# Side-chain substitutions in a nanobody against a RelE/ParE family toxin

The target is a RelE/ParE family toxin from a type II toxin-antitoxin system of Bacillales. Its site combines acid-rich helices with a neighbouring, largely hydrophobic stretch of strand.

Target sequence: MKKENKKPFTVLFTEEFELSLDKIQHFFSDQGEETLNWWYAKEDEIIDYIDDKLSSNPFIGQSVESGSFKGLRRLIYGKSRHKMLNYVIYYAVHENDGYVDVINILPSRTERKRIRK

Starting nanobody, numbered sequentially along the chain: EVQLVESGGGLVQPGGSLRLSCAASGFKSWEPYMGWFRQAPGQEREFVAAINLVLGPTDYSDSAEGRFTISRDNAKNTVYLQMNSLKPEDTGVYFCARSPTGNLGSRRGVWGQGTQVTVSS

Predicted complex (target, then binder):
């Protein structure tokens, strides 16, 4: 047969992930319609990125060794330097079943972002 | 340009059967959840059935379980709802939905326009 590549893992987005996206959206909805429309487009971009990266290789993220998300893995979305809008995505890999559960997304803060000017 | 197009509704007597179809186009790979809601006049939409198009797991409302079967034909990008032992309370508009998450009713989901099912003597 002459095709086809299948991605090694199926990426599933949980209701918990959706709730965490809703919290971020709510933050932007208070800043006007233009900002909210920008967020809708950004949200789609983030979801596409998560699917693209994790369906190919879910082990690209770091293991979480402590804290509330211990036992999960985490993937970072954002520009590499001077990051103003970075997100940390938490997920679980079900390697034997070929699936990934994407569980949470949180805004991340760099050391520079935590320091008030 | 995402689309969900329902078909297969109609008028049927109590105890009869119908098969609904929902053809999908334009969706991304990360939108694997698809299913059905229904709405009677004056009522809110209620969940009927859902399927994960990749993994195959299904879920049913209490009223649908045992009588309705959701299934898929991924080659046709189509999901079916086989409805057996239909009752007058099954009457309503049946909407297809597709979503990235198992919450098909979320704002991130997409709805079809609906197909009427009427169960009456």

All structures and changes in binding described here are computed, not measured.

Initially, Lys28 and Trp30 of the binder's CDR1 loop meet target Asp48, while Val54 and Leu55 of CDR2 rest on the strands. In CDR3, Thr101, Ser106 and Arg108 converge on target Glu18. Each round modifies the best design so far, called the current lead, and is compared with it.

## Round 1: Trp30Ser + Gly105Ala

This pair gives a predicted loss. In the lead, Trp30 lies against target Phe13, Ile47 and Asp51 and hydrogen-bonds to Asp48, whereas binder Gly105 has no stable contact. Removing the broad indole ring may be the cost, but the variant cannot be placed reliably.

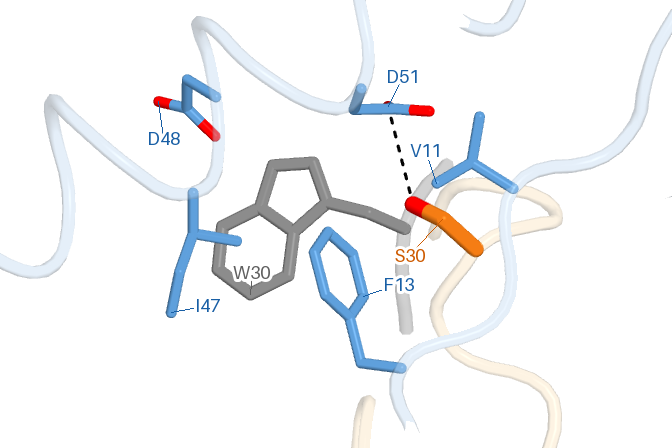
Trp30Ser near target Phe13, Ile47 and Asp48, with the old side chain gray, the new one orange and target residues blue. In every panel, a dashed line is a polar contact in that particular model; a bond that most other predictions lack is treated as absent in the text.

## Round 2: Lys28Asp + Gly102Ser + Arg107Gly

A large predicted loss follows, with no dependable pose. Gly102 only grazes target Glu15, but Lys28 and Arg107 form salt bridges with target Asp48 and Glu43, respectively. Removing both positive charges and adding an acid probably suits this acidic surface poorly.

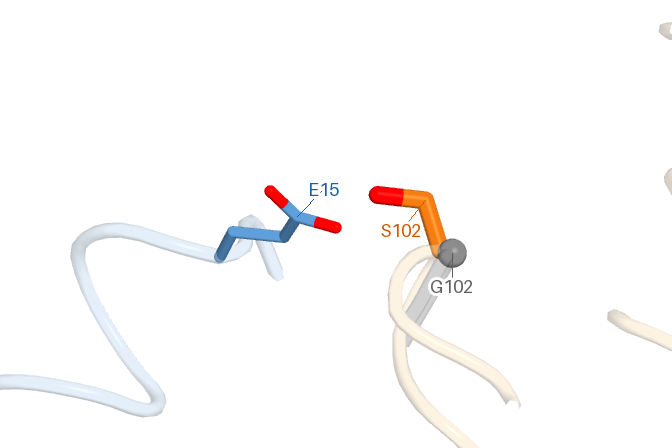
Gly102Ser beside target Glu15, superimposed on the lead's pose.

## Round 3: Trp30Ser + Glu31Tyr

The result is a predicted loss, and the binding geometry is uncertain. Since Glu31 has no persistent target partner, the missing Trp30 ring is again a plausible cause, though neither substitution is isolated.

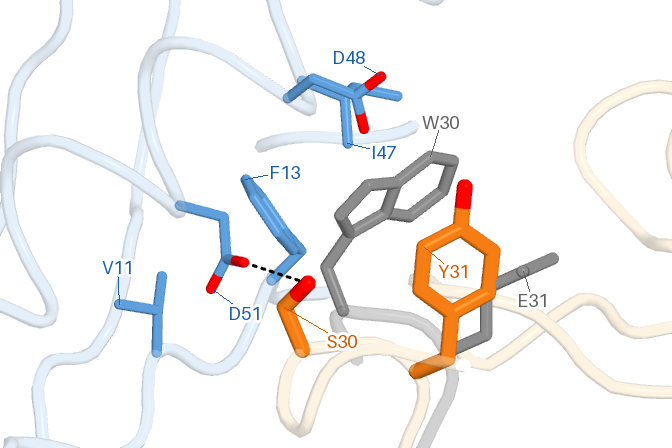
Trp30Ser + Glu31Tyr with target Phe13, Ile47 and Asp51.

## Round 4: Lys28Asp + Ser29Lys

These substitutions bring a large predicted loss. An acid replaces the lysine paired with target Asp48, inviting repulsion. A new lysine at binder position 29, formerly just brushing target Asp51, apparently cannot compensate, although no reliable structure confirms this.

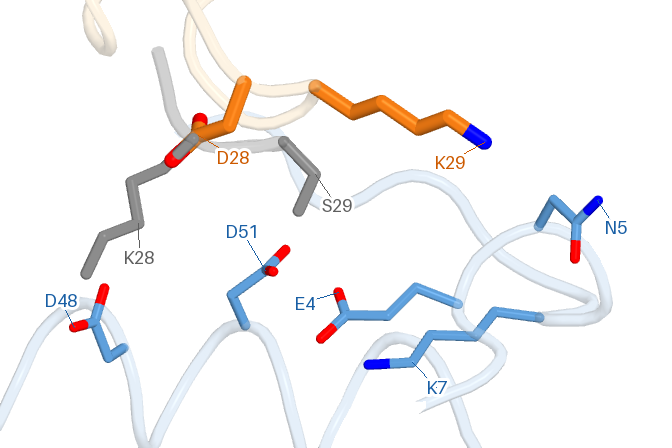
Lys28Asp + Ser29Lys with target Lys7, Asp48 and Asp51.

## Round 5: Tyr33Phe + Arg107Lys + Arg108Ala

Here the predicted loss is large, and the pose unresolved. Tyr33 scarcely reaches target Leu12, and lysine preserves the charge of binder Arg107. Suspicion therefore falls on Arg108, whose salt bridges to target Glu18, Asp22 and Glu43 are impossible for alanine.

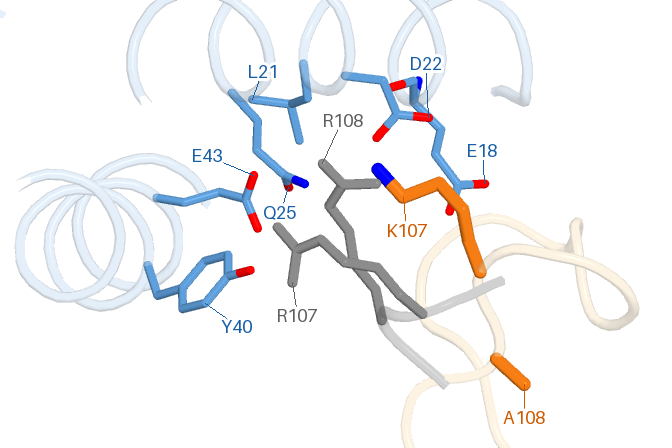
Arg107Lys + Arg108Ala overlaid on the lead's pose, near target Glu18, Asp22 and Glu43.

## Round 6: Lys28His + Arg108Gln

The pair produces a large predicted loss. Both new side chains are polar, but glutamine is neutral and histidine mostly so. No trustworthy pose emerges, yet the chemistry suggests that polarity cannot replace the lead's salt bridges.

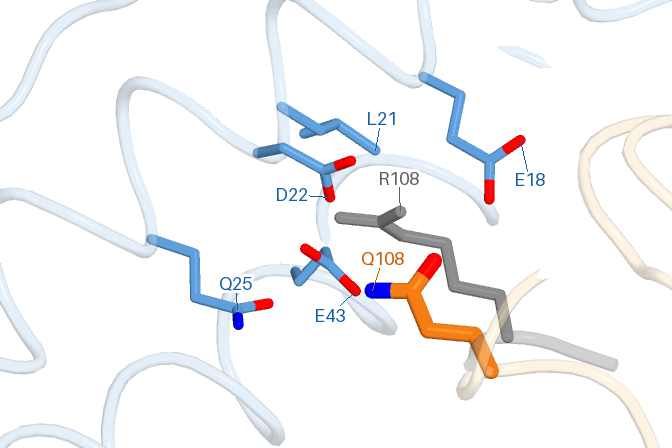
Arg108Gln placed on the lead's pose, among target Glu18, Asp22 and Glu43.

## Round 7: Ser29Ala + Trp30Ser + Pro100Ile

Predicted binding is essentially unchanged, and the lead stays. Ser30 touches target Phe13 and hydrogen-bonds to Asp51, while binder Ile100 also settles against that phenylalanine. Binder Ala29 remains peripheral, and Asn103 loses its backbone hydrogen bond to target Glu15. Serine is thus tolerated at position 30 in this combination, perhaps because isoleucine restores some hydrophobic contact.

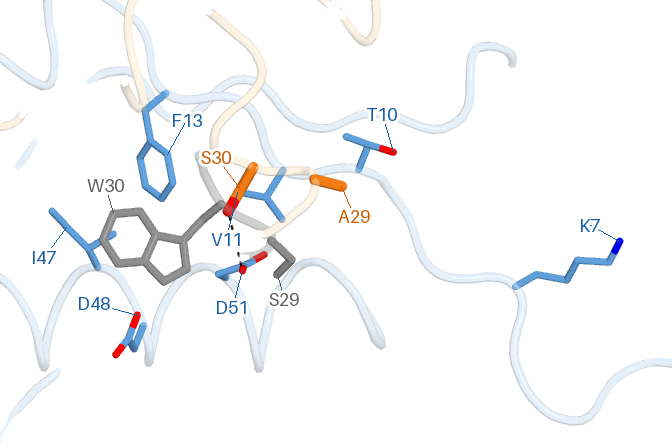
Ser29Ala + Trp30Ser with target Thr10, Phe13 and Asp51.

## Round 8: Trp30Ile + Pro32Tyr + Ser106Arg

This combination incurs a large predicted loss. Besides shrinking Trp30, it adds bulk where Pro32 meets target Leu12 and where Ser106 hydrogen-bonds to target Glu18. Crowding is possible, but without a credible pose the cause remains open.

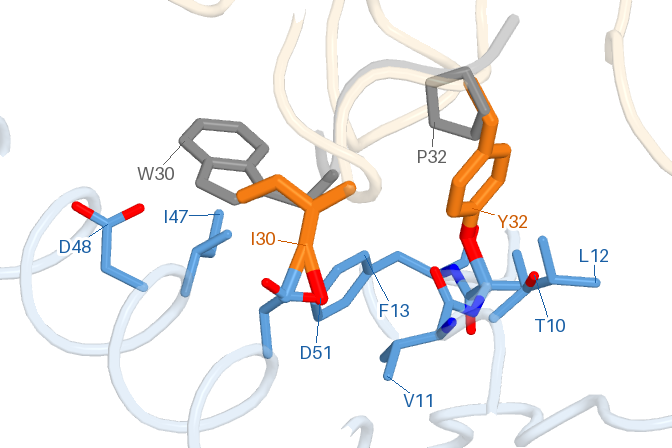
Trp30Ile + Pro32Tyr with target Leu12, Phe13 and Ile47.

## Round 9: Arg107Asn + Arg108Ser

Replacing both arginines causes a large predicted loss and leaves no well-defined complex. Short, neutral side chains presumably lack the reach and charge to engage target Glu18, Asp22 and Glu43, or to cover its Leu21 and Tyr40.

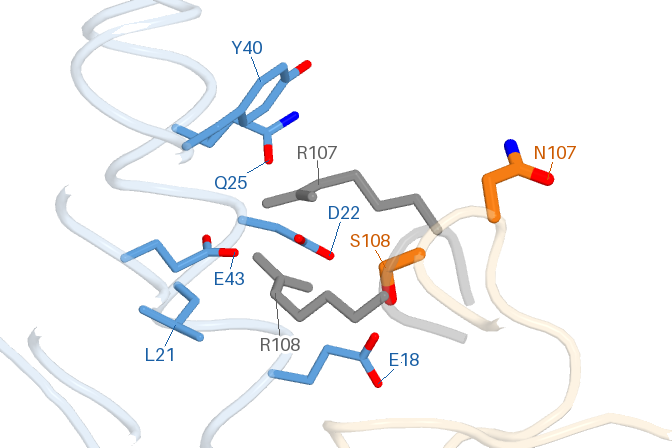
Arg107Asn + Arg108Ser superimposed on the lead's pose, near target Asp22, Tyr40 and Glu43.

## Round 10: Thr101Ile + Asn103Tyr

The outcome is a large predicted loss. Isoleucine lacks the hydroxyl with which Thr101 can bond to target Glu18, and tyrosine may fit poorly where Asn103 meets target Glu15. Both explanations are tentative, since the variant's placement is uncertain.

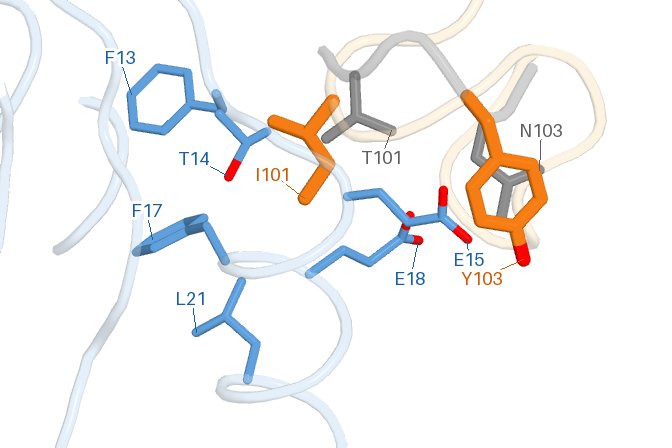
Thr101Ile + Asn103Tyr with target Phe13, Glu15 and Glu18.

## Round 11: Ser29Pro + Glu31Tyr + Pro100Ile

These three substitutions yield a predicted gain and are carried forward as the current lead. The contacts do not explain it. Pro29 and Tyr31 have no steady partners, and Ile100 only skims target Phe13 and Ile47. Binder Leu55 even loses its contact with target Tyr99, and Asn103 its backbone hydrogen bond to target Glu15. An effect on loop shape is conceivable.

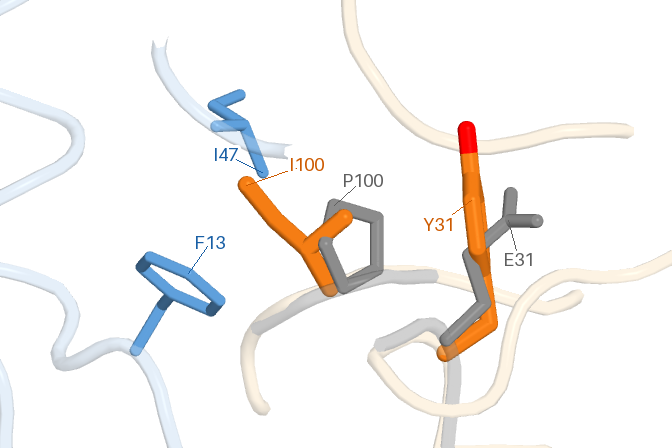
Glu31Tyr + Pro100Ile with target Phe13 and Ile47.

## Round 12: Trp30Asn + Arg108Lys

Against the new lead, this pair shows a predicted loss. Of the tryptophan's partners, Asn30 keeps only target Asp51. Lys108 bridges to target Glu43 and Asp44, but no longer to Glu18 or Asp22. Binder Arg107 picks up target Asp22 while leaving Tyr40, and binder Ile100 closes on target Phe13. These rearrangements appear to compensate incompletely.

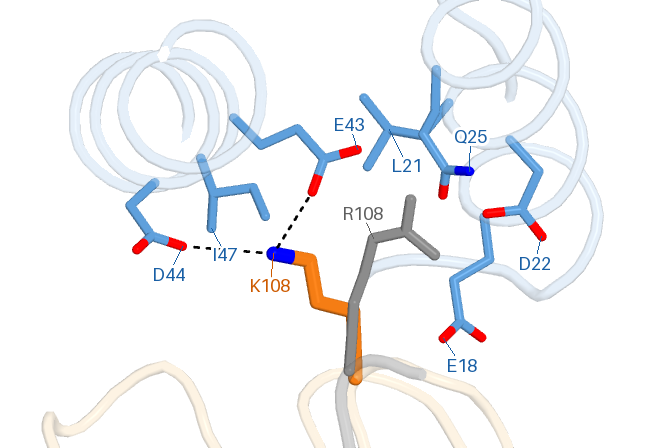
Arg108Lys among target Glu18, Asp22, Glu43 and Asp44.

## Round 13: Pro32Asn + Ile100Pro

A large predicted gain makes this variant the current lead. Asn32 preserves the contact with target Leu12 and adds a hydrogen bond to the backbone of target Val11, something proline cannot donate. Binder Val54 now reaches target Leu12, and Leu55 regains target Tyr99, although Thr101 loses contact with target Glu15.

The restored Pro100 only brushes target Phe13. Better anchoring along the strand is a reasonable explanation, but the two substitutions are not tested separately.

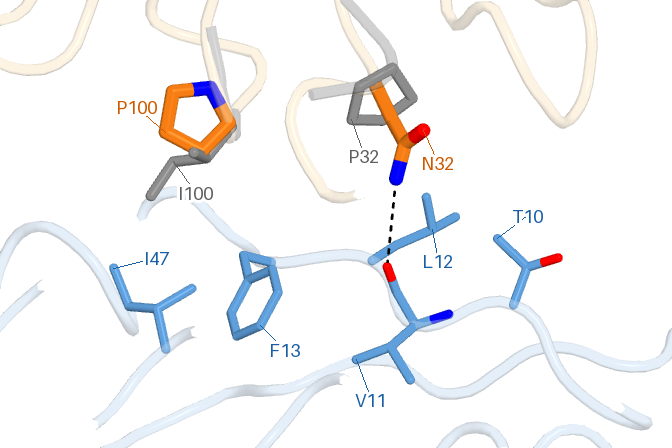
Pro32Asn + Ile100Pro with target Val11, Leu12 and Phe13.

## Round 14: Trp30Glu + Arg107Met + Arg108Tyr

The predicted loss is large, and no convincing pose is found. Neither methionine nor tyrosine can reproduce the arginines' salt bridges, and Glu30 would bring negative charge toward target Asp48 and Asp51.

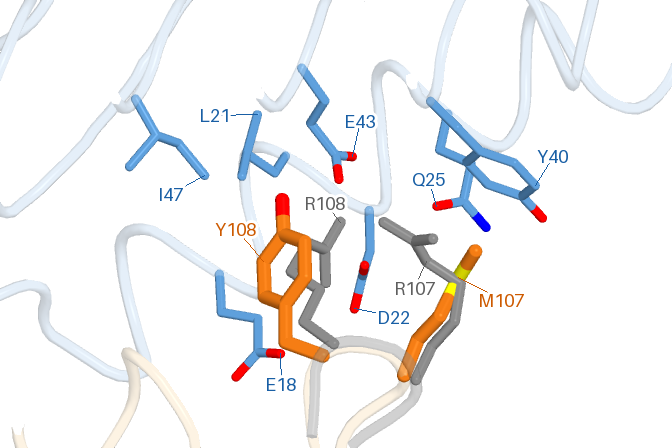
Arg107Met + Arg108Tyr overlaid on the lead's pose, near target Glu18, Tyr40 and Glu43.

## Round 15: Thr101His + Gly102Tyr

Enlarging these neighbours leads to a large predicted loss. His101 touches target Phe17 and Glu18, giving up threonine's hydrogen bond to Glu18 and its contacts with Phe13 and Thr14. Binder Tyr102 takes over target Glu15 from Asn103, which forms a backbone hydrogen bond to target Glu18 instead. The added bulk seems to disrupt a close fit.

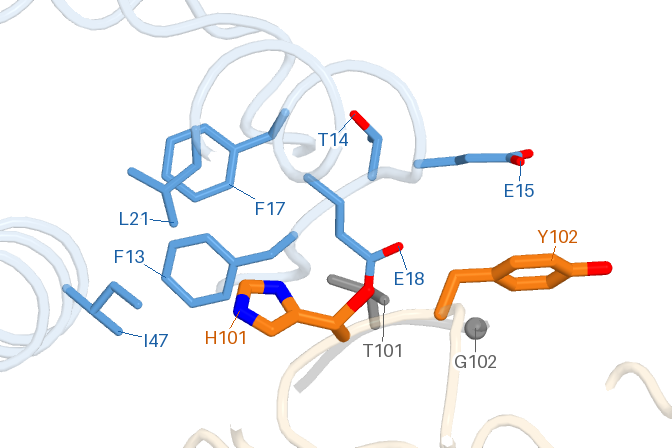
Thr101His + Gly102Tyr with target Glu15, Phe17 and Glu18.

## Round 16: Lys28Met + Ser106Glu

Together these give a large predicted loss. Met28 forfeits the salt bridge to target Asp48, while Glu106 puts a like charge beside target Glu18, where serine offered a hydrogen bond. That glutamate also loses its hydrogen bond from binder Thr101 and its salt bridge to Arg108, suggesting that repulsion unsettles the surrounding network.

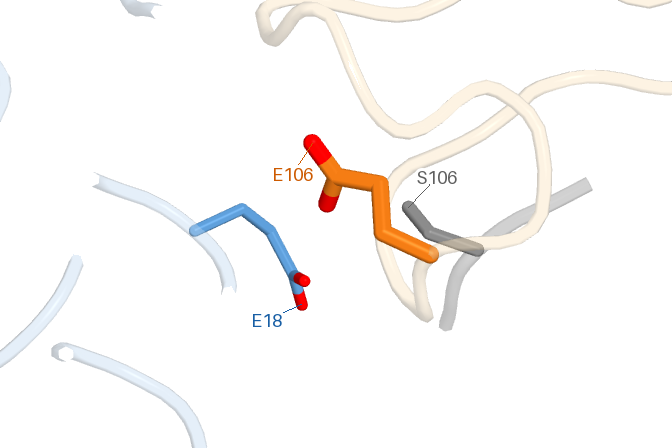
Ser106Glu beside target Glu18.

## Round 17: Lys28Asn + Arg107Ser

A large predicted loss accompanies this pair. Asn28 hardly reaches target Asp48, and Ser107 retains none of arginine's contacts with target Gln25, Tyr40 and Glu43. Other contacts persist, pointing to these local losses, including two salt bridges, as the likely cause.

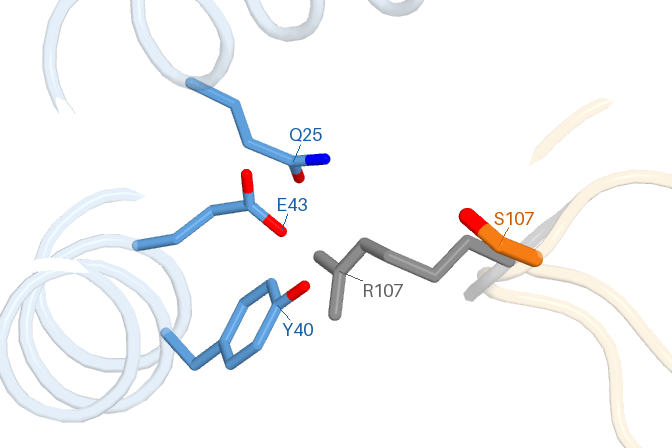
Arg107Ser with target Gln25, Tyr40 and Glu43.

## Round 18: Trp30Leu + Arg108Tyr

This variant registers a large predicted loss. Leu30 still meets target Ile47 and Asp51, but not Phe13 or Asp48. Tyr108 lies against target Glu18, Glu43 and Ile47 and hydrogen-bonds to Glu43, probably a poor exchange for arginine's salt bridges.

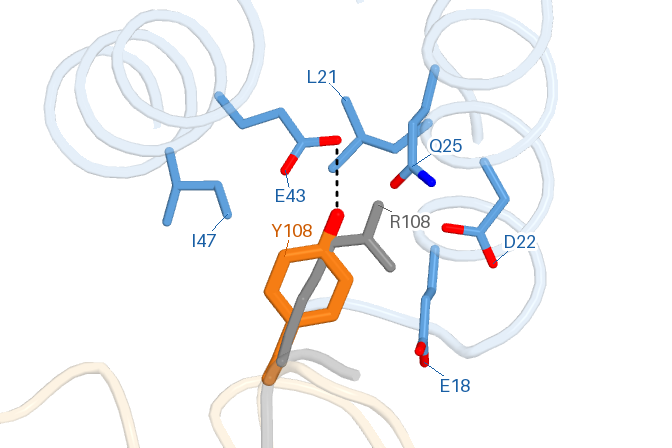
Arg108Tyr among target Glu18, Glu43 and Ile47.

## What the target asks of a binder

The best design comes from round 13. It carries Ser29Pro + Glu31Tyr + Pro32Asn and shows a large predicted gain over the start.

Final sequence: EVQLVESGGGLVQPGGSLRLSCAASGFKPWYNYMGWFRQAPGQEREFVAAINLVLGPTDYSDSAEGRFTISRDNAKNTVYLQMNSLKPEDTGVYFCARSPTGNLGSRRGVWGQGTQVTVSS

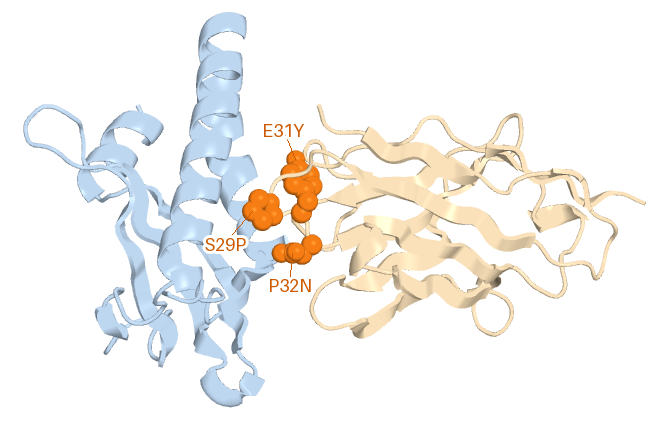
The final complex, with the target pale blue, the binder pale orange and side chains differing from the start as orange spheres.

The predictions favor long, positively charged side chains facing the acidic helices: Lys28 for target Asp48, Arg107 for target Glu43, and Arg108 for target Glu18, Asp22 and Glu43. They also favor the binder's small hydroxyl-bearing Thr101 and Ser106 around target Glu18.

Binder Trp30 suits the patch at target Phe13 and Ile47, although serine is tolerated alongside Ser29Ala + Pro100Ile. Along the strands, the preferred arrangement combines hydrophobic Val54 and Leu55 with a hydrogen-bonding Asn32 directed at the backbone of target Val11.

The models argue against neutralizing the binder's basic residues, placing acids beside target carboxylates, or adding bulk at binder positions 101 to 103. Because every round combines substitutions, these preferences for individual positions remain inferences.